# Edits to a minibinder against a Microcystis TIGR02646 family protein

The target was a TIGR02646 family protein from Microcystis.

Target sequence: MKYIIKRQEPPEFKNWKEQANSDWQPDFRNLAGTPKEILIKALMTEQGEICCYCENRLIDGKCHIEHFKPQSDPSVDPLDYANLLCSCQANLKSGEPRHCGNLKDNWFDENLLISPLNPDCESHFAFNDDGTIKPAQEDDQKAINTIEKLGLNLK

Starting binder sequence: GMMFFRLLRAAGVELDPEKQRRVNRYYREPERADELGLDEEDVVRAFAEALRERRDRIRAAESDEELVRVLDEAYREAVERARRRAAQ

Here is the predicted structure of the unmutated complex.
């Protein structure tokens, strides 16, 4: 898991949010077209075009906007750029293996999930010569839980 | 494949997001083991070995182009080793 420094939100996304009027309010569910495409590109760019969790290459059209704190939490602003990431896998069919954001889904626990938005996240992990990820310290329960909950060693 | 950038980290390659994006762009489409008719585990293992052998050159690379050339050389060697293993 690589630390992600958040940049300014793209102006096109900000401008889209500012188009609110008496008949329309910006909502993540109505985010589409050019503002969505620009948002995804900006997230990919600030992450070095790797998944926020597994670090595999992001493929255009095969990744999704990830809420680190899930939007199922009513206290979460679904349009808060500081909470938005890009995670691999999009448009999965039923029965396809899931990892990263698709496996995490609505699950969240501050005590069990390591954040890619935390500067210290990289110190929790080490890598084997076969490309598998492990806890940097064997008894690091937060790293162990993060690897399992995100399926970071799934093929 | 999916583990490529983790093998870089295992070899001690640290990239900032800007350099990561440039390396990802230059190296993002190597031929996969299945496209070459090779066993993926053989290619991954050989690539890890080839990267370790080149660790000093990777660390000393002064440009993105030099780094990508060393990484590409390592992958080509990995493919050749996997081909020799498959022929046994």
């Amino acid at each position: 898991m690589k630390y992600i420094i958040k940049r300014q939100e793209p102006p096109e996304f900000k401008n889209w949010k500012e188009q609110a009027n008496s008949d329309w309010q910006p909502d993540f569910r109505n985010l589409a077209g050019t503002p969505k495409e620009i948002l995804i590109k900006a997230l990919m760019t600030e992450q070095g075009e790797i998944c926020c969790y597994c670090e595999n290459r992001l493929i255009d059209g095969k990744c999704h906007i990830e809420h680190f704190k899930p939007q199922s939490d009513p206290s979460v602003d679904p349009l808060d750029y500081a909470n938005l990431l890009c995670s691999c896998q999009a448009n999965l069919k039923s029965g396809e293996p899931r990892h990263c954001g698709n496996l995490k889904d609505n699950w969240f626990d501050e005590n069990l999930l390591i954040s890619p938005l935390n500067p210290d996240c990289e110190s929790h992990f080490a890598f084997n010569d076969d490309g598998t990820i492990k806890p940097a310290q064997e008894d690091d329960q937060k790293a162990i839980n993060t690897i399992e909950k995100l399926g970071l060693n799934l093929k | 494949g999916m583990m490529f950038f983790r093998l870089l980290r295992a070899a001690g390659v640290e990239l900032d997001p800007e350099k990561q994006r440039r390396v990802n762009r230059y190296y993002r489409e190597p031929e996969r083991a299945d496209e070459l008719g090779l066993d993926e585990e053989d290619v991954v293992r050989a690539f890890a070995e080839a990267l370790r052998e080149r660790r000093d050159r990777i660390r000393a690379a002064e440009s993105d182009e030099e780094l990508v050339r060393v990484l590409d050389e390592a992958y080509r060697e990995a493919v050749e080793r996997a081909r020799r293993r498959a022929a046994q």

All structures and outcomes described here were computed, and none was confirmed by experiment.

## Design 1: M3I

Binder M3, in the N-terminal loop, lay against target G131. When M3I was introduced, the complex was predicted to be tighter than with the starting binder. I3 packed on target N56 instead, and binder R45 gained packing and a salt bridge with target D130, so some of the benefit may have arisen away from the edit. This design became the template, the best binder so far and the basis for further edits.

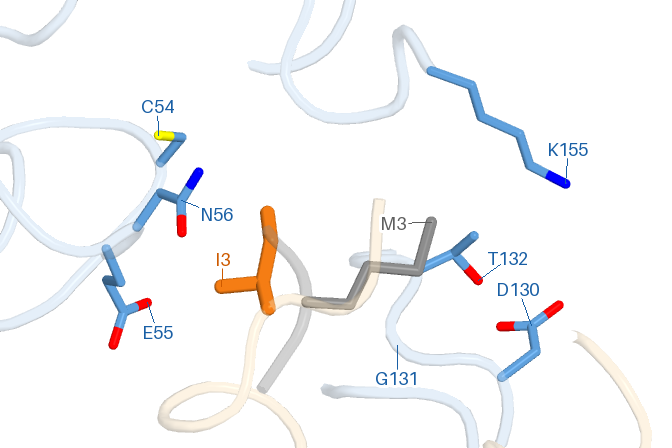
M3I near target N56, D130 and G131, with the old side chain in gray, the new one in orange and target residues in blue. In every panel, a dashed line is a polar contact in that particular model; the text goes by what most predictions agree on, which may be fewer bonds.

## Design 2: F5W and R59D

Binder F5 in helix 1 rested on target I50, while R59 in helix 3 had no lasting contact with the target. The bottom line on F5W with R59D was much poorer predicted binding, and the template stayed unchanged. W5 reached target I50 and E55, and D59 remained unengaged. Packing was lost between binder I3 and target N56 and between binder R45 and target D130, perhaps because the larger ring shifted the binder, though neither edit was tested alone.

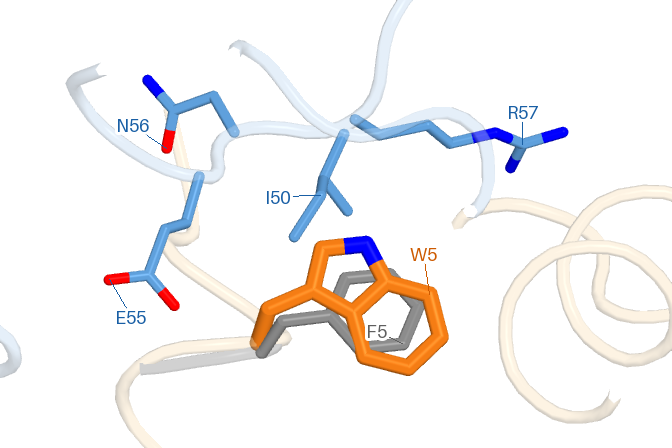
F5W beside target I50, E55, N56 and R57.

## Design 3: Y27W and R59E

Binder Y27, in the loop after helix 2, only grazed target R57, and binder R59 had no steady partner on the target. By prediction, Y27W with R59E left the binder holding the target more tightly, and both edits entered the template. The W27 backbone hydrogen-bonded to target R57, while binder F4 and R6 gained packing on target R57 and G131, respectively. Tryptophan may have positioned the loop better, but a contribution from E59 could not be excluded.

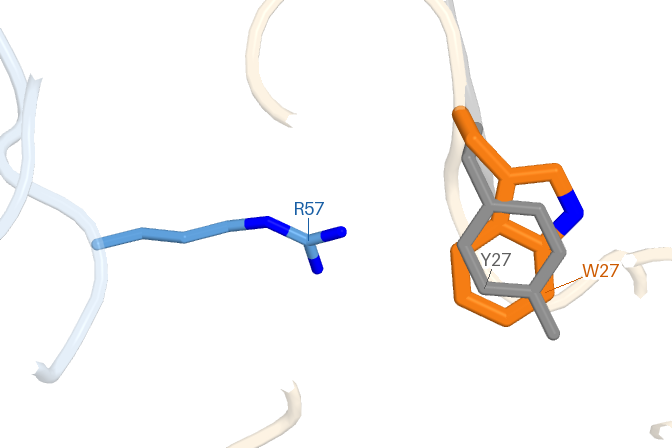
Y27W next to target R57.

## Design 4: R28I

Binder loop residue R28 packed against target R57 despite their shared positive charge. The modelled interaction of the R28I variant lost strength against the template, and the edit was dropped. I28 made no steady target contact. Binder N24 and W27 gained contacts, but I3, F4 and Q20 lost their packing on target N56, R57 and K2, respectively. A branched hydrophobic residue may have suited this loop poorly enough to outweigh any relief of charge repulsion.

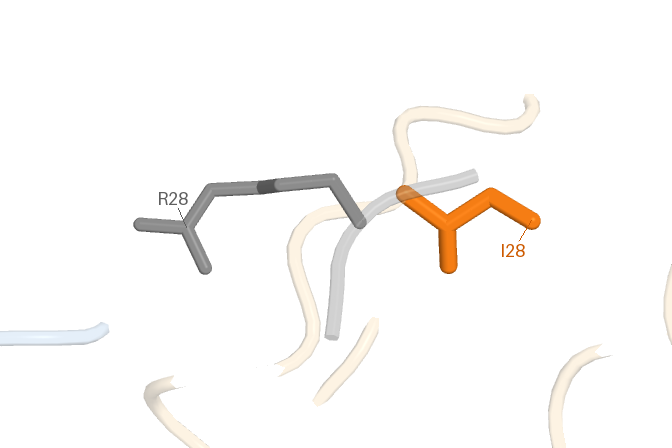
R28I, with the old binder laid onto the new pose and no target residue near enough to be drawn.

## Design 5: P17A

Binder P17 in helix 2 made only a glancing contact with target G48. When P17A was introduced, the predicted complex was far weaker, so proline stayed. The variant could not be placed reliably on the target. So light a contact did not explain so large a loss; the rigid proline may instead have helped shape the beginning of the helix.

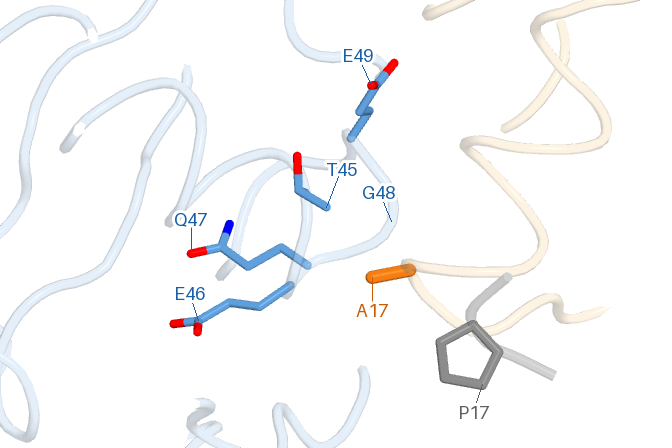
P17A laid onto the earlier design's pose, near target T45 through E49.

## Design 6: R21D and E29S

Binder R21 in helix 2 lay across target T45, G48 and E49, and binder loop residue E29 brushed target R57. For R21D with E29S, the bottom line was much poorer computed binding, and neither edit was kept. D21 packed only on target E49, bringing negative charges together, while S29 still brushed target R57. Binder F4, F5 and R6 also lost some packing. Repulsion at position 21 was a plausible cause, although it was not isolated.

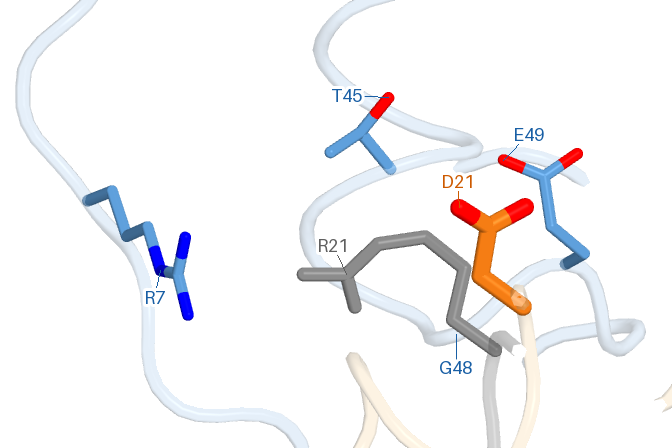
R21D among target R7, T45, G48 and E49.

## Design 7: L7P and Q20L

Binder L7 in helix 1 lightly touched target D129, D130 and G131. Binder Q20 in helix 2 packed on target K2 and hydrogen-bonded to the backbone of target Q47. L7P with Q20L was expected to leave the binder holding the target far less tightly, and the template was retained. No dependable bound structure emerged. Proline could have disrupted helix 1, and leucine could not supply glutamine's side-chain hydrogen bond, so either edit might have been responsible.

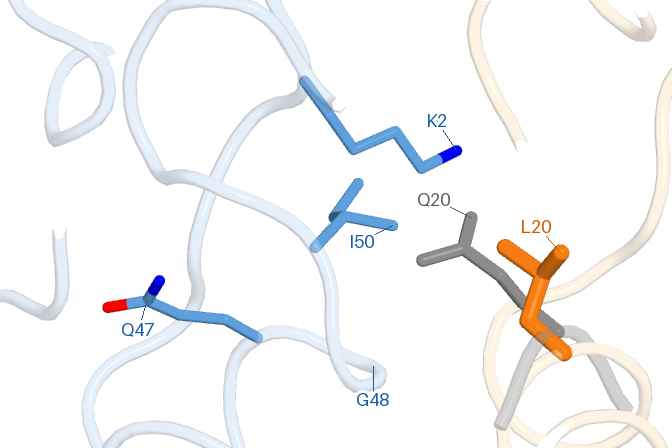
Q20L near target K2, Q47, G48 and I50.

## Design 8: M2L and A48E

Binder M2 in the N-terminal loop skimmed target N56, and binder A48 in helix 3 sat against target D129. The predicted interaction of the M2L and A48E variant lost a great deal of strength against the template, and both edits were discarded. Its placement was too uncertain for contacts to be read. A larger, negative side chain facing target D129 seemed the likelier problem, but M2L could also have mattered.

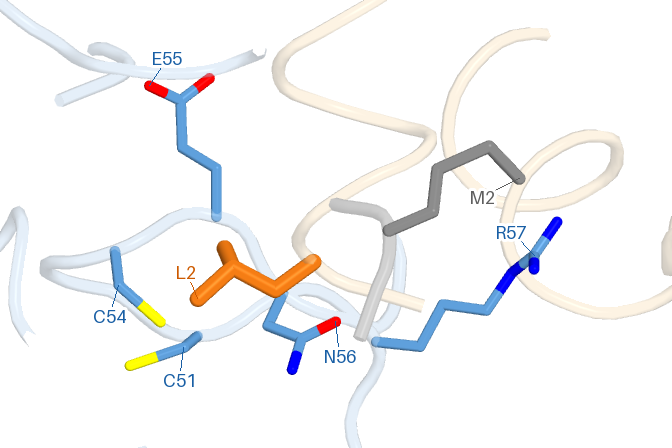
M2L laid onto the earlier design's pose, near target C54, E55, N56 and R57.

## Design 9: F5G and R21S

Binder F5 packed on target I50 and R57, and binder R21 on target T45, G48 and E49. When F5G and R21S were introduced, the modelled complex was tighter, and both joined the template.

G5 scarcely reached target E55. S21 kept the packing on target G48 and E49 and formed a backbone-to-backbone hydrogen bond with G48. Binder N24 also bonded to that backbone while losing its bond to target R57, and binder Q20 let go of target K2 and Q47. Smaller side chains may have let helix 2 settle closer to the target loop, although the share of each edit was unknown.

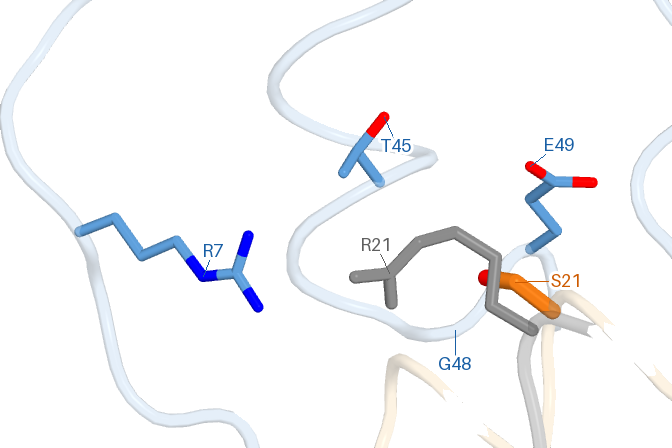
R21S among target R7, T45, G48 and E49.

## Design 10: I3N and V23I

Binder I3 rested on target N56, and binder V23 in helix 2 had a marginal contact with target R57. The bottom line on I3N with V23I was improved predicted binding, and this design became the template. N3 preserved the packing and added a hydrogen bond to the backbone of target C54, whereas I23 had no steady target contact. Pairing a small amide with the target backbone was the more visible explanation, but I23 might have helped within the binder.

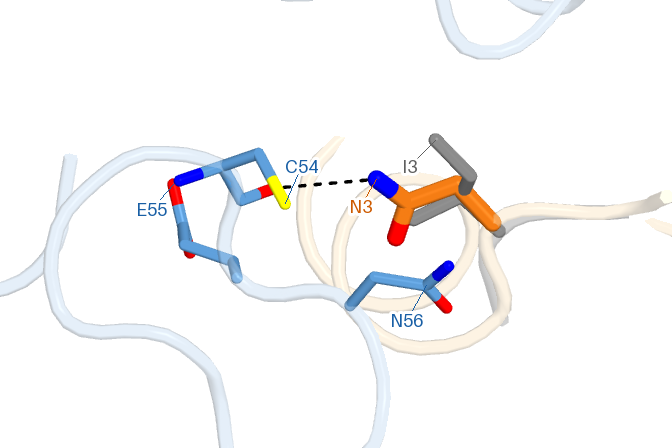
I3N beside target C54, E55 and N56.

## Design 11: A10P and P17S

Binder A10 in helix 1 packed on target F127, while binder P17 lightly touched target R7 and T45 through G48. In the prediction, A10P with P17S left the binder attached far less tightly, and neither edit was carried forward.

P10 still met target F127, and S17 remained peripheral. Binder N3 traded its bond to target C54 for one to target N56, and binder S21 gained one to target E49. Binder R6 and A48 lost packing on target L152 and D129, respectively. Proline may have distorted helix 1, and removing P17 may have hurt as it had in design 5.

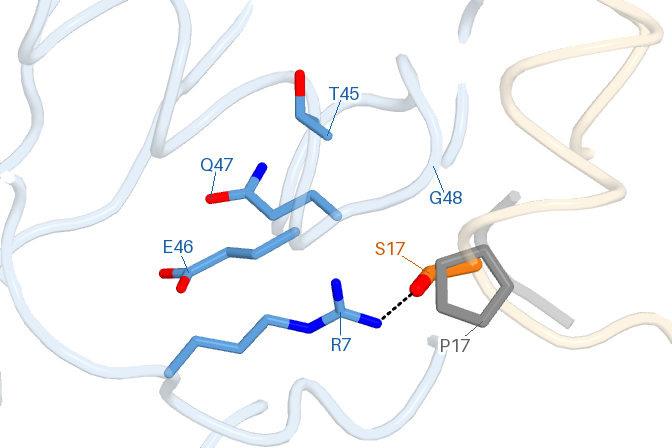
P17S near target R7 and T45 through G48.

## Design 12: N3R and N24L

Binder N3 hydrogen-bonded to the backbone of target C54 and packed on N56. Binder N24 in helix 2 bonded to the backbone of target G48 and E49 and lay against R57. The computed interaction of the N3R and N24L variant fell far below the template's in strength, so both asparagines stayed.

R3 and L24 still packed on the target, and the L24 backbone bonded to target R57, but the asparagines' hydrogen bonds were gone. Binder L15 also lost its bond to target K2. These polar losses probably outweighed gains such as a salt bridge from binder E14 to target K2.

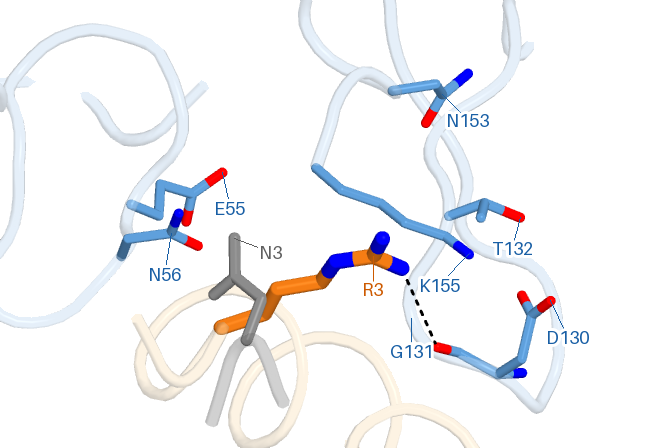
N3R near target E55, N56, D130 and G131.

## Design 13: L7F

Binder L7 sat just within reach of target D129, D130 and G131. When L7F was introduced, the complex was predicted to be much weaker, and leucine was kept. F7 packed on target D130 and G131, and binder S21 gained a bond to target E49. However, binder R6, A10 and R45 lost packing on target L152, F127 and D130, respectively. The ring seemed to act as a wedge, making its own contacts at the expense of others.

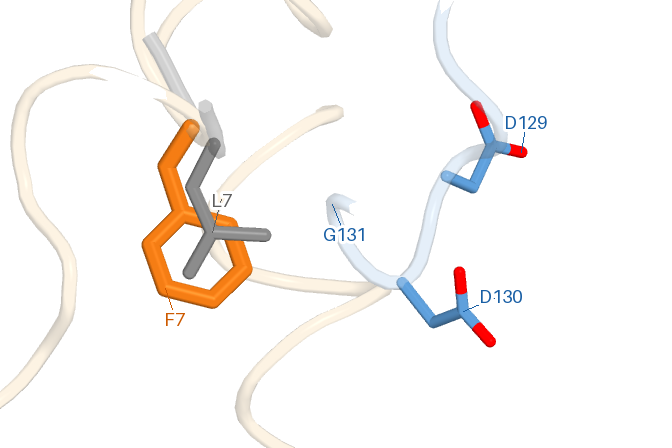
L7F facing target D129, D130 and G131.

## Design 14: S21A

Binder S21 packed on target G48 and E49, and both its backbone and its hydroxyl bonded to the G48 backbone. The bottom line on S21A was essentially unaffected predicted binding, and the template kept serine. A21 retained the packing and the backbone-to-backbone bond. This suggested that the hydroxyl was dispensable and that a small, uncharged residue was enough.

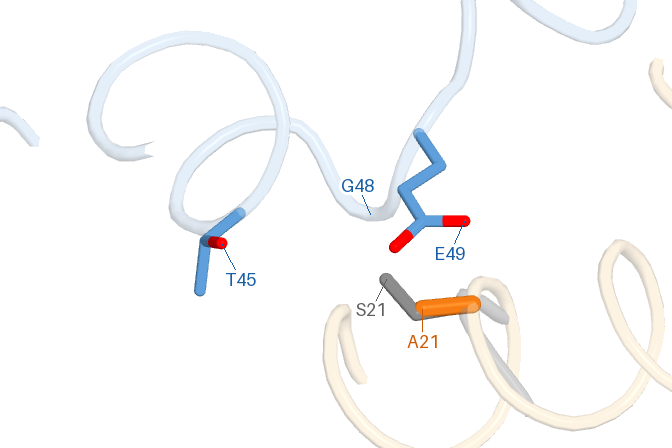
S21A beside target T45, G48 and E49.

## Design 15: L15Q

Binder L15, in the loop between helices 1 and 2, hydrogen-bonded through its backbone to target K2. L15Q was predicted to leave the binder gripping the target less tightly, and it was not adopted. Q15 made only faint contact with target K2. Although the bond belonged to the backbone, the leucine side chain may have held the loop in position to make it.

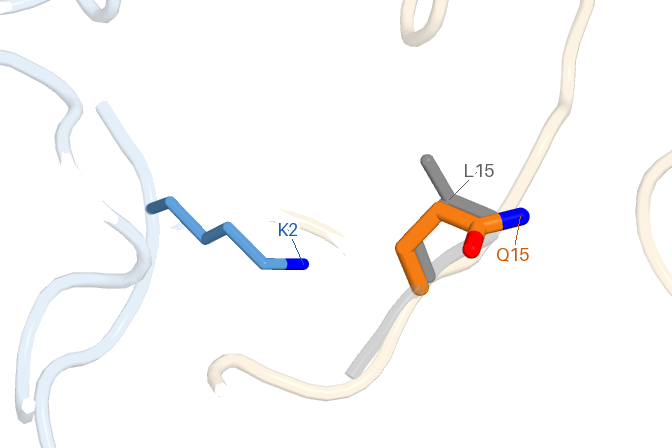
L15Q next to target K2.

## Design 16: R28Q

Binder R28 still lay against the like-charged target R57. The modelled interaction of the R28Q variant kept about the strength of the template, which stayed unchanged. Q28 hardly touched target R57, so that packing appeared to offer little net benefit. The loss with R28I, on an earlier template, may therefore have reflected isoleucine's shape or hydrophobicity more than the absence of arginine.

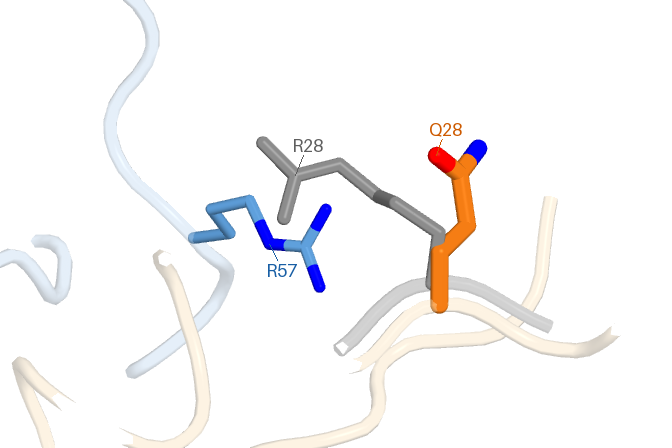
R28Q next to target R57.

## Design 17: N3T and N24L

Binder N3 bonded to the target backbone at C54, and binder N24 did so at G48 and E49. When N3T and N24L were introduced, the computed complex was far weaker, and neither edit was kept.

T3 only packed on target N56, while L24 again packed on target E49 and R57 and bonded to R57 through its backbone. Despite some new contacts elsewhere, binder L15 and S21 lost their backbone bonds to target K2 and G48, respectively. The resemblance to design 12 cast suspicion on N24L, but both designs also removed N3.

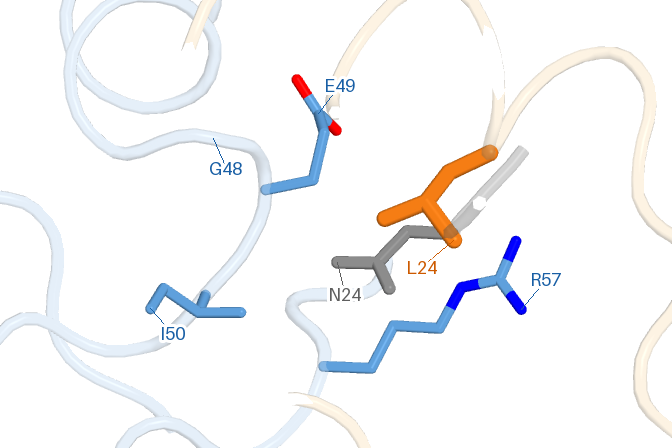
N24L among target G48, E49, I50 and R57.

## The best design and what the predictions favored

Design 10 was the best overall, with far better predicted binding than the starting binder. Relative to the start, it carried M3N, F5G, R21S, V23I, Y27W and R59E, and its interface was modelled with confidence.

Final binder sequence: GMNFGRLLRAAGVELDPEKQSRINRYWREPERADELGLDEEDVVRAFAEALRERRDRIEAAESDEELVRVLDEAYREAVERARRRAAQ

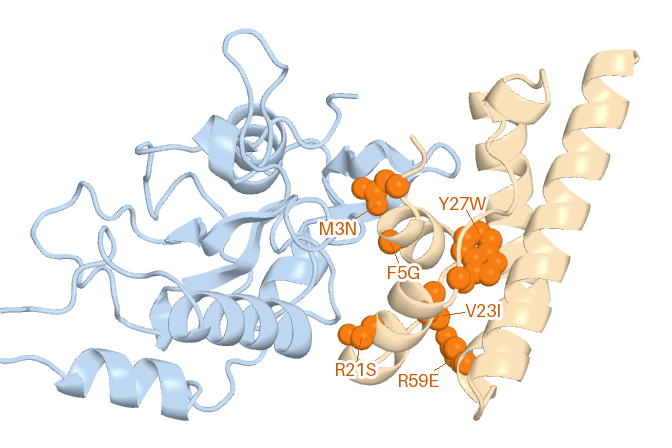
The whole final complex, with the target in pale blue, the binder in pale orange and the side chains that differ from the start as orange spheres.

Several binder positions carried the interface without ever being edited, so their importance was inferred from contacts alone. Binder R6 bonded to the backbone of target C54, G131 and L152, and binder R9 formed salt bridges with target E55 and E122. Both also packed on target F127. In helix 3, binder R45 and R52 paired with target D130 and D129, respectively, with binder V44 packing alongside.

Among the edited positions, the predictions favored hydrogen bonds to the backbone of the target's loops. That meant asparagine at binder positions 3 and 24, and a small, uncharged serine or alanine at 21, close to target G48. They also favored keeping binder L15 and P17, probably for local shape, and a polar arginine or glutamine over isoleucine at 28. Glycine at 5 and tryptophan at 27 accompanied gains, each as part of a pair of edits.

The predictions argued against added bulk at binder position 7. With less certainty, because the edits came in pairs, they also argued against tryptophan at 5, proline within helix 1, leucine in place of the amides at 20 and 24, and acidic residues at 21 and 48, which faced target E49 and D129.